Editing a minibinder against ribose 5-phosphate isomerase B

The target, bacterial ribose 5-phosphate isomerase B: MTVVLGSDHAGHKFKIALSDYLQNQGITTKIVGSQSEDRFDYPIASDEVAHHIHNHPHDFGILICGSGIGVSIRANRYPHIRAALCTTPELAQLAREHNHANVLCLGERIITIEQAKEIVNVFLNANPDLGERHVHRVHLLGTELVD

The starting binder, 93 residues long: SPDEDARAAARTIRDEALRQARRMGTPDPEESVAPHLLEVALSILFNLKDDPGLRALARHLYDLARGSKEIRERADDPGVRGALDFIERLLAQ

The two are predicted to dock like this:
Amino acid sequence: MTVVLGSDHAGHKFKIALSDYLQNQGITTKIVGSQSEDRFDYPIASDEVAHHIHNHPHDFGILICGSGIGVSIRANRYPHIRAALCTTPELAQLAREHNHANVLCLGERIITIEQAKEIVNVFLNANPDLGERHVHRVHLLGTELVD
Amino acid sequence: SPDEDARAAARTIRDEALRQARRMGTPDPEESVAPHLLEVALSILFNLKDDPGLRALARHLYDLARGSKEIRERADDPGVRGALDFIERLLAQ
């Protein structure tokens, strides 16, 4: 399992710090999106993470921008992505258990790096609840609206 | 063969998930991996089923999870049974 991390320029430091943190635990990571603190558009990072998970549906994504909101909005345009903006470990637990989130979104300007590490740990360790009501709603989240 | 490739990929995914669960200190790592394999199979069957390689992967992930001691010992759990039945219906389509 690979954790793919993407960010704009505002989330770049968190992305690098979280990648290093996970690698020190023996977790494989891949970095996409911004390569520096120079300006980089967050929707491109969301697209790169979504593309990776399309080809590797067993992998998790982490997307970081200033607030985490923009990367979440863009990532959720893809039916196969369930991106959750989490500001607390409790939200990360619920996102995995109830929503089967496969992408975690974080805001570098909203939380500390220590809080981000705890949220990431909870997200990656939480088990999905396979109860029929949760599975049904997960299906609905990815259903496209057609005219 | 594409099916043999999908079967091998499913085993690699399970084995990597076990290694990562052990590294993160997950209590009883074998119990945590099978639900994840079922979730991945569901994700494929819901949103990625048009890719024949990924559909084959979903089948083999399901077979590994279903065959695990963890899932067999939980066969009476309504949540586990419901998920298995649902995946079988999706694979039959």

The binder's first helix lies against the target's Met1, Gly26, Ile27, Leu124 and Asn125. Its second helix runs past the target's Pro57, His58, Arg82, Arg96 and the loop around Pro128, reaching Val135, Val138 and His139. All structures and all verdicts on binding here are computed, not measured.

Edits are always in the binder. Each mutant is made from and compared with the baseline, the best design so far.

Problem: Is L38F+F46L+L48Y likely to make the binder stickier?

Solution: No, likely less sticky. On the binder's second helix, Phe46 covers the target's Val135, Val138 and His139, whereas the smaller leucine reaches only His139. Binder Phe38 keeps the contact with target Leu130, and loop residue Tyr48 gains a hydrogen bond to target His54 but leaves His80. The lost hydrophobic cover may outweigh that bond.

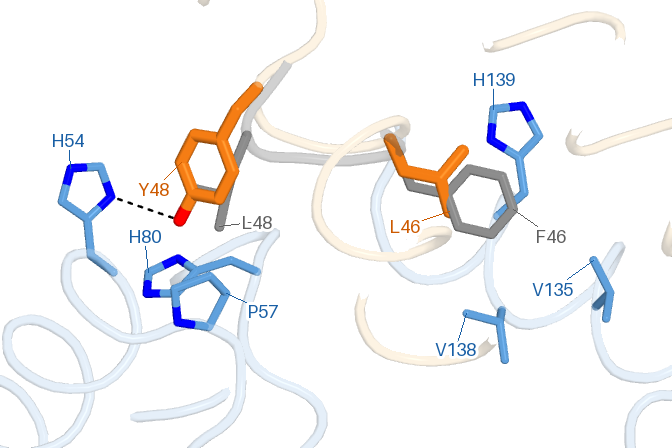
L48Y and F46L near target His54, His80, Val135 and His139, with old side chains gray, new ones orange and target residues blue. In every panel, a dashed line is a polar contact in that particular model; some don't hold up in repeat predictions, and the text doesn't count them.

Problem: Give a verdict on E16F+S43Y: tighter, looser or the same?

Solution: Much looser, by prediction. In the baseline, binder Glu16 hydrogen-bonds to the target's Met1 backbone, and binder Ser43 to target Arg82. Phenylalanine cannot make the first bond, and tyrosine may be too bulky for the serine's place. The mutant has no reliable modelled position, so these explanations are tentative.

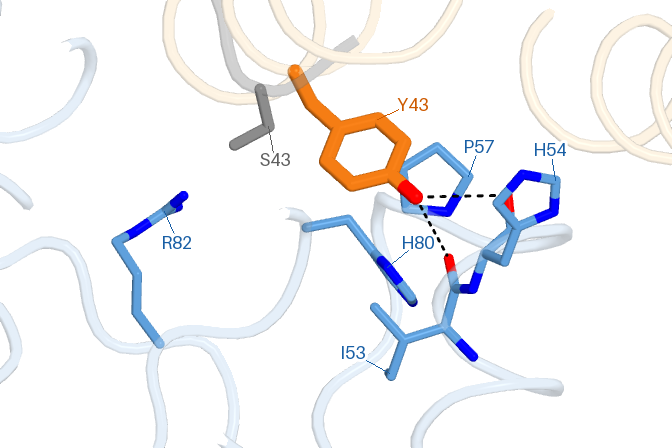
S43Y near target Pro57, His80 and Arg82.

Problem: After Q20N+T26N, does binding go down?

Solution: No, predicted binding goes up. On the first helix, the shorter Asn20 gives up a hydrogen bond to the target's Met1 backbone but rests against both Met1 and Ile27. In the following loop, Asn26 bonds to the backbone of target Asn125, where threonine bonded to the side chain. Binder Met24 also gains contact with target Leu22 and Asn121, suggesting a snugger fit, though neither edit can be credited alone. This mutant becomes the baseline.

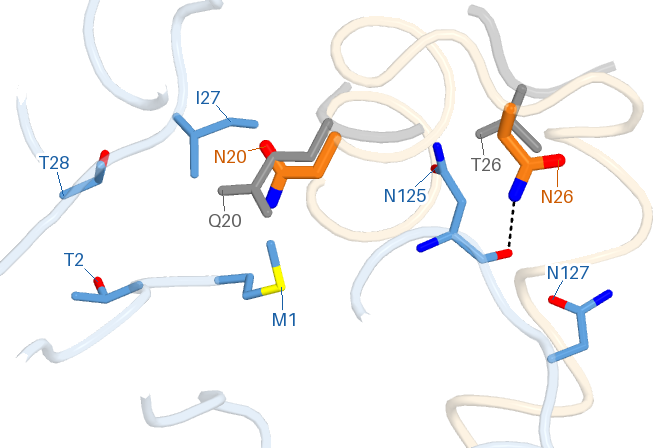
Q20N and T26N near target Met1, Ile27 and Asn125.

Problem: Which word fits the binding of N20E+M24A+E39V, stronger or weaker?

Solution: Far weaker, as modelled, with no dependable pose. Alanine lacks the reach of binder Met24 toward target Leu22, Ile27 and Leu124. Valine cannot replace the salt bridge from binder Glu39 to target Arg96, and Glu20 brings a charge to a position beside target Met1 and Ile27. Any of these could contribute.

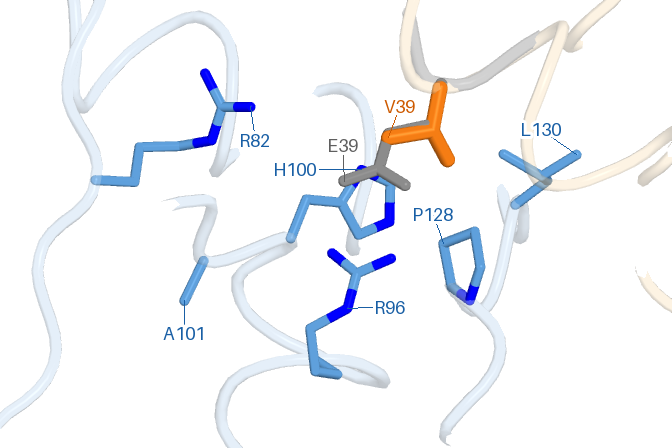
E39V, placed on the baseline pose, near target Arg82, Arg96 and His100.

Problem: Predict the consequence of N20Q+N26V+L48H for target engagement.

Solution: Probably much weaker engagement. Binder Gln20 keeps the same neighbours, but Val26 only rests against target Asn125, having no side-chain group for a hydrogen bond. Binder Met24 loses its own bond to Asn125, and His48 retains target His54 while losing Pro57 and His80. Both binder loop positions seem less well anchored.

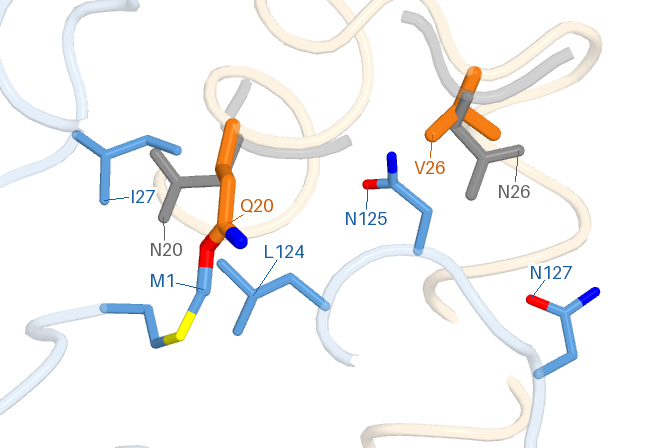
N20Q and N26V near target Met1, Ile27 and Asn125.

Problem: Should N20L+L42S make the binder stickier?

Solution: No, stickiness is likely unchanged. Binder Leu20 adds target Phe60 to its contacts with Met1 and Ile27, while Ser42, on the second helix, loses leucine's hold on target Val135. A hydrophobic gain may offset a hydrophobic loss, or both may matter little. The baseline stays.

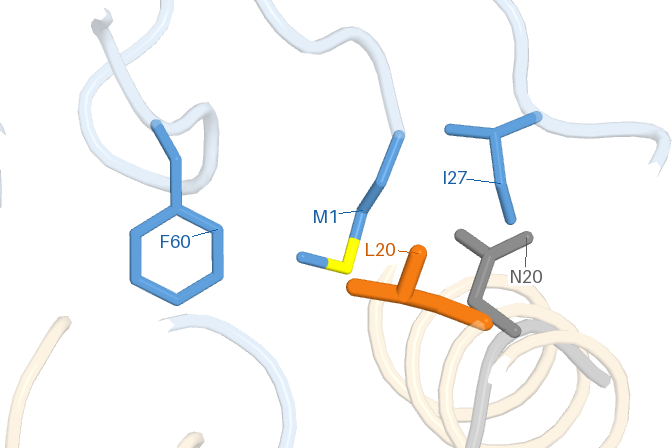
N20L near target Met1, Ile27 and Phe60.

Problem: Is binding tighter, looser or the same with M24Q+V40T+N47Q?

Solution: Much looser in the prediction. Binder Gln24 touches only target Asn125, abandoning methionine's contacts with Leu22, Ile27, Asn121 and Leu124. A polar amide probably suits this largely greasy patch poorly. Binder Thr40 keeps target Pro57 and His58, while Gln47 stays beside target Pro79 and His80 but loses the hydrogen bond to the Gly142 backbone.

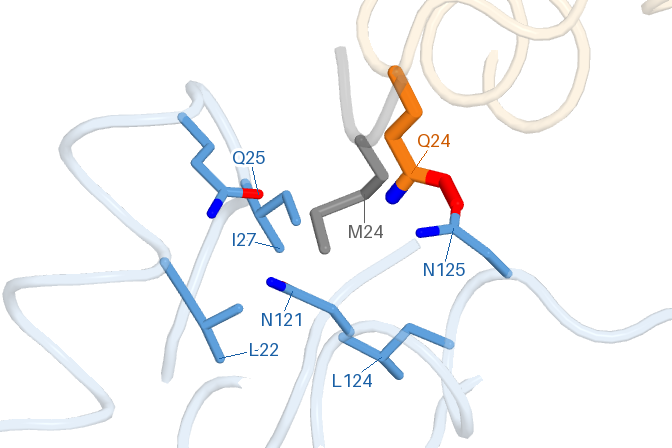
M24Q near target Leu22, Ile27, Leu124 and Asn125.

Problem: Does binding drop after I13A+N20Q+F46M?

Solution: Yes, predicted binding drops sharply. Binder Ala13 and Gln20 keep the target partners of the residues they replace. Met46, like leucine earlier, touches target His139 but misses Val135 and Val138, which suggests that the broad ring matters. Hydrogen bonds from binder Arg23 and Asn26 also disappear, so the cause may be shared.

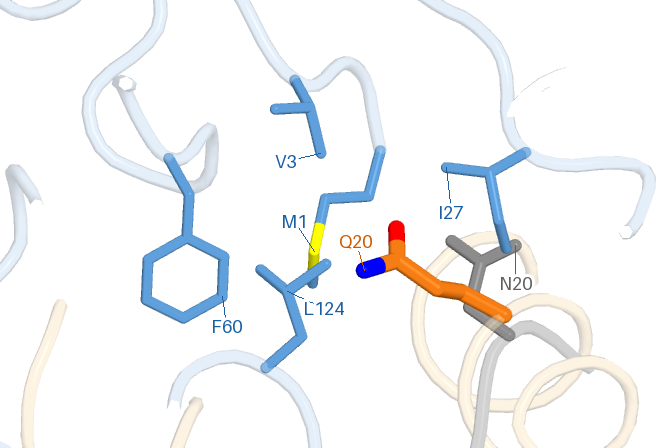
N20Q near target Met1, Ile27 and Phe60.

Problem: Pick the word for M24N+N26V: stronger or weaker binding?

Solution: Weaker, by a wide computed margin. Binder Asn24 hydrogen-bonds to target Asn125 but gives up methionine's hydrophobic contacts, and binder Val26 has no lasting contact with the target. Keeping a bond to Asn125 apparently cannot make up for these losses.

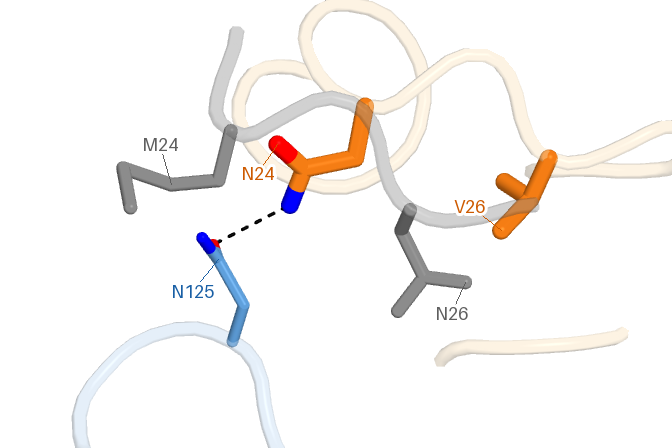
M24N and N26V near target Asn125, with the baseline binder overlaid on the mutant pose.

Problem: What does R23Q+E39L do to target engagement?

Solution: It probably weakens it greatly, and no trustworthy pose emerges. Binder Arg23 normally bonds to the target's Gly26 backbone and lies along Ile27, which the shorter glutamine may not manage. Leucine at binder position 39 removes the negative charge that pairs with target Arg96. The two effects cannot be separated.

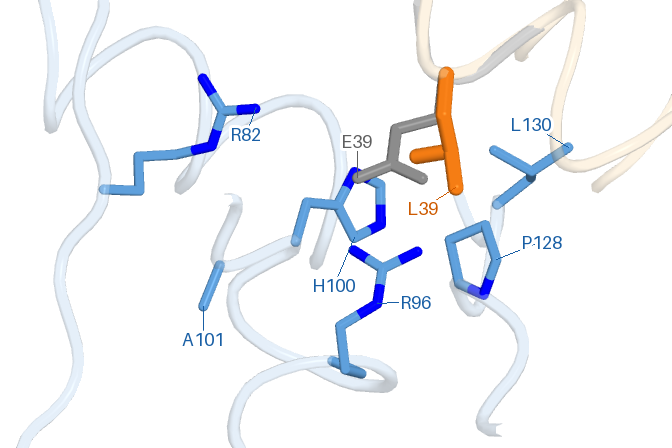
E39L, placed on the baseline pose, near target Arg82, Arg96 and His100.

Problem: Is R23K+S32A+L38D likely to be stickier?

Solution: No, likely far less sticky, with its placement uncertain. Binder Lys23 keeps arginine's charge but has fewer hydrogen-bond donors to offer target Gly26. Ala32 replaces a serine that only grazes target Asn127. Binder Asp38 puts a charge where leucine meets target Leu130, a plausible mismatch.

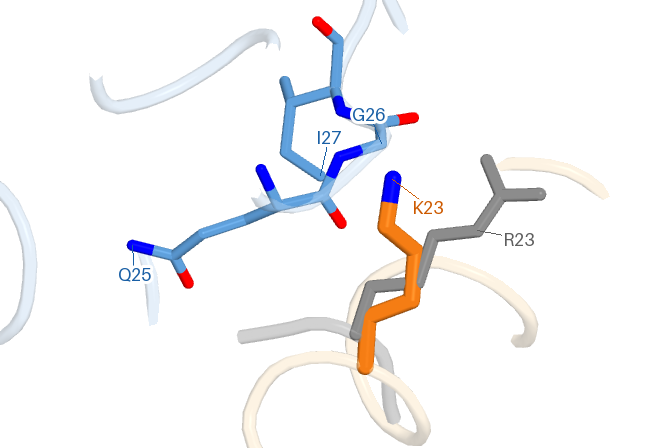
R23K, placed on the baseline pose, near target Gln25, Gly26 and Ile27.

Problem: What is the verdict on V40L+S43A: tighter, looser or the same?

Solution: Expected to be much looser. Binder Leu40 still meets target Pro57 and His58, but Ala43 lacks the hydroxyl that bonds to target Arg82. Binder His36 also moves from target Phe60 toward Asn127 and Pro128. The missing bond, the added bulk or both may unsettle the second helix.

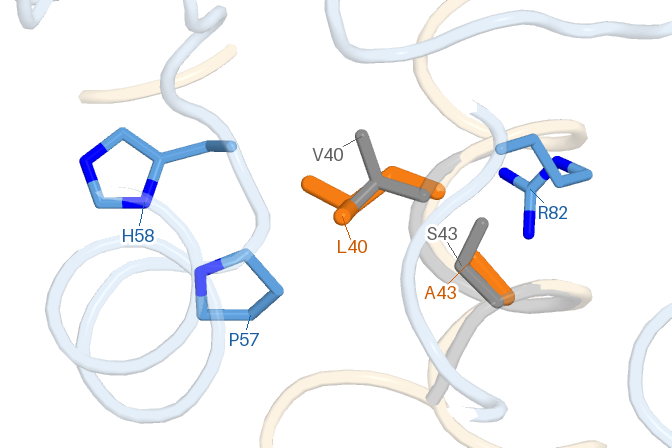
V40L and S43A near target Pro57, His58 and Arg82.

Problem: Does binding go down with F46R+L48M+F86V?

Solution: Yes, computed binding falls steeply, and the binder shifts. Binder Phe46 and the fifth helix's Phe86 both meet target Val135 in the baseline, while Leu48 lies against target His54, Pro57 and His80. None of the replacements holds a stable contact. A charged arginine and a small valine are probably poor substitutes for the rings.

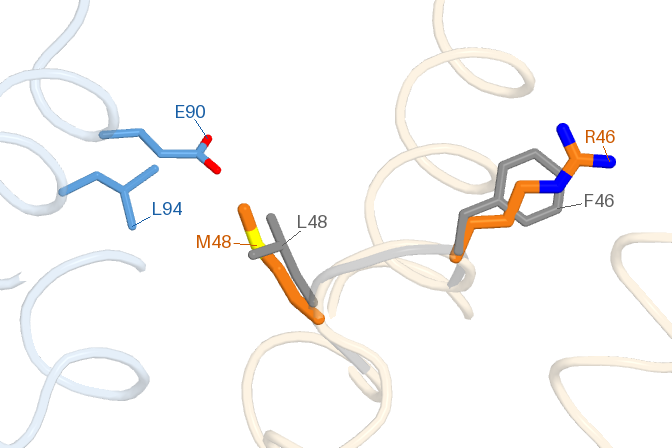
L48M and F46R with target Glu90 and Leu94, the baseline binder overlaid on the mutant pose.

Problem: Is G25S+V40D+N47L a stronger or weaker binder?

Solution: Far weaker, by prediction, and it adopts a different pose in which no edited residue keeps a firm contact. Binder Asp40 introduces charge where valine meets target Pro57, and Leu47 cannot make asparagine's bond to target Gly142. Ser25 replaces a loop glycine that merely brushes target Asn125, and may restrict the turn.

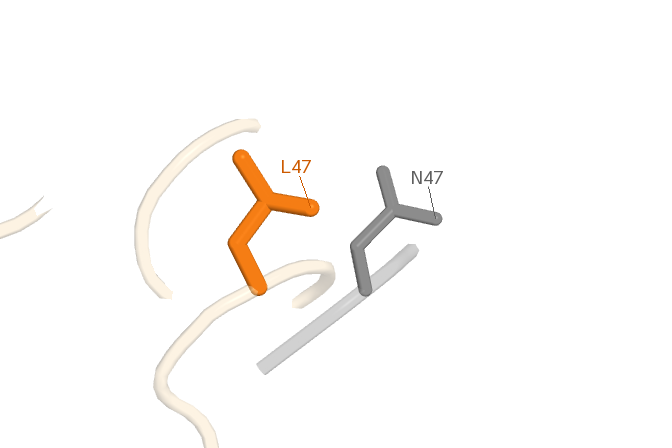
N47L, with the baseline binder overlaid on the mutant pose.

Problem: Predict how I44F+F46K affects target engagement.

Solution: Probably far weaker engagement, with no convincing pose. Binder Phe44 may crowd target Pro57, where isoleucine sits in the baseline. Binder Lys46 swaps the ring facing target Val135 and Val138 for a flexible, charged chain that is unlikely to suit them.

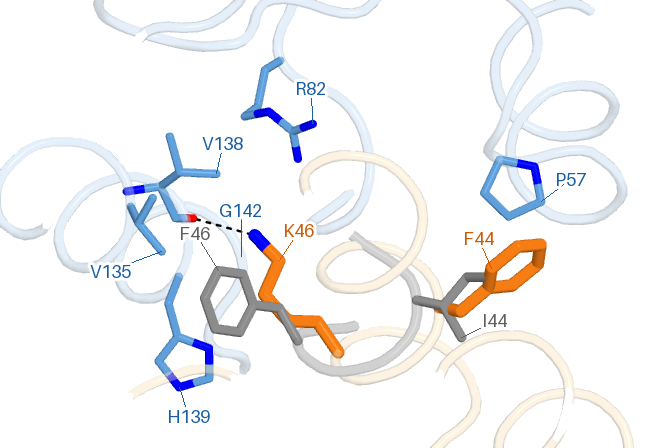
F46K and I44F near target Pro57, Val135, Val138 and His139.

Problem: Is N26E+N47R likely to add stickiness?

Solution: No, it is likely much less sticky. Binder Arg47 preserves the contacts with target Pro79, His80 and Gly142. Binder Glu26, however, scarcely reaches target Asn125, and binder Met24 loses target Leu22 and Asn121. Glutamate cannot donate a hydrogen bond as asparagine can, which may loosen this corner, though a cost from arginine is not excluded.

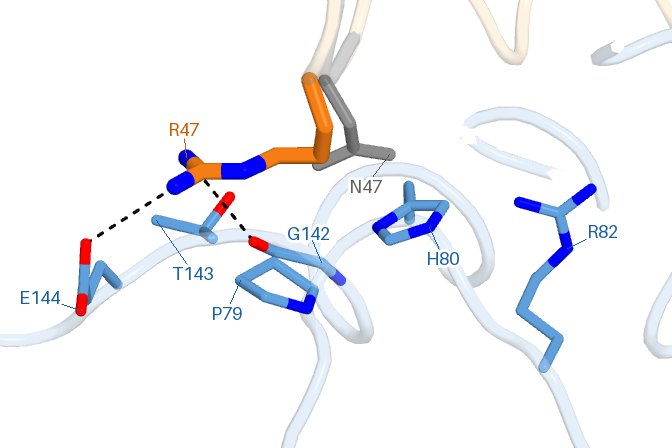
N47R near target Pro79, His80 and Gly142.

Problem: Give a verdict on A9R+P35Y+G79D: tighter, looser or the same?

Solution: Tighter, as predicted by the modelling. On the first helix, Arg9 reaches the target's Asn55 backbone, where alanine had no regular partner. On the second, Tyr35 keeps proline's contact with target Pro128 and extends to Leu130. On the fifth, Asp79 touches target Gly131 but sits near the like-charged Asp129. Binder Asn26, Ser32 and His36 also gain hydrogen bonds. The wider interface may outweigh any repulsion, though no edit is tested alone. This mutant becomes the baseline.

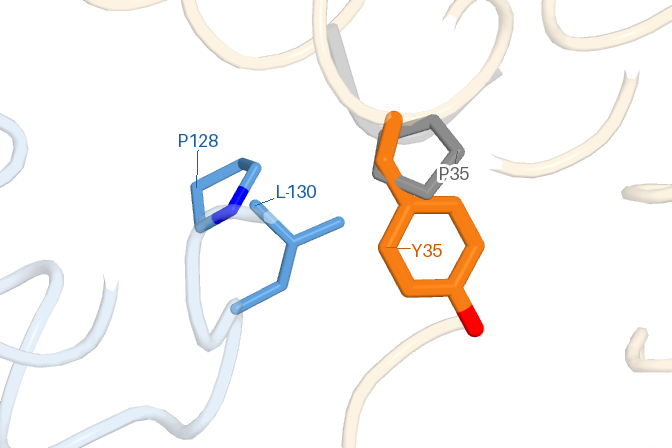
P35Y near target Pro128 and Leu130.

The best design overall carries Q20N+T26N and A9R+P35Y+G79D. Its predicted binding is far better than the starting binder's, and its interface is modelled with confidence.

Its sequence: SPDEDARARARTIRDEALRNARRMGNPDPEESVAYHLLEVALSILFNLKDDPGLRALARHLYDLARGSKEIRERADDPDVRGALDFIERLLAQ

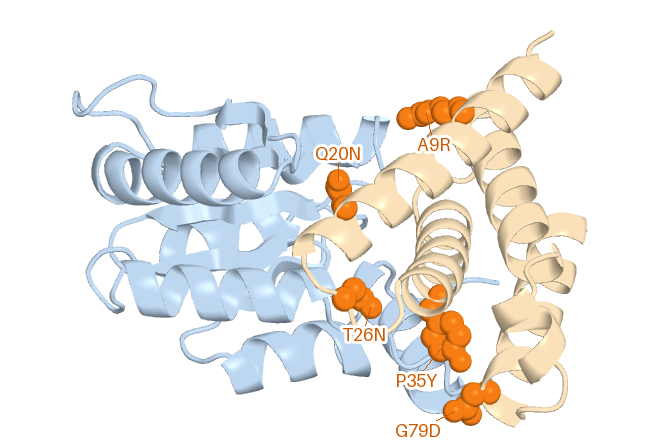
The final complex, with the target pale blue, the binder pale orange and the side chains changed from the start as orange spheres.

Because the edits come in groups, the lessons for single positions are inferences. The predictions favor hydrophobic cover from binder Met24 over target Leu22, Ile27 and Leu124, and from binder Phe46 over target Val135, Val138 and His139. They also favor keeping nonpolar side chains at binder positions 38, 40, 44, 48 and 86.

Among polar contacts, they favor binder Glu39 against target Arg96, Ser43 against target Arg82, Arg23 against the target's Gly26 backbone and Asn26 against target Asn125, with Asn47 kept beside target Pro79 and His80. Binder positions 20 and 42 appear more tolerant, and longer side chains at 9 and 35 can extend the interface. The predictions disfavor shrinking the hydrophobic anchors, placing charges against the target's nonpolar patches, adding bulk near target Pro57 and Arg82, and removing the groups that make these polar contacts.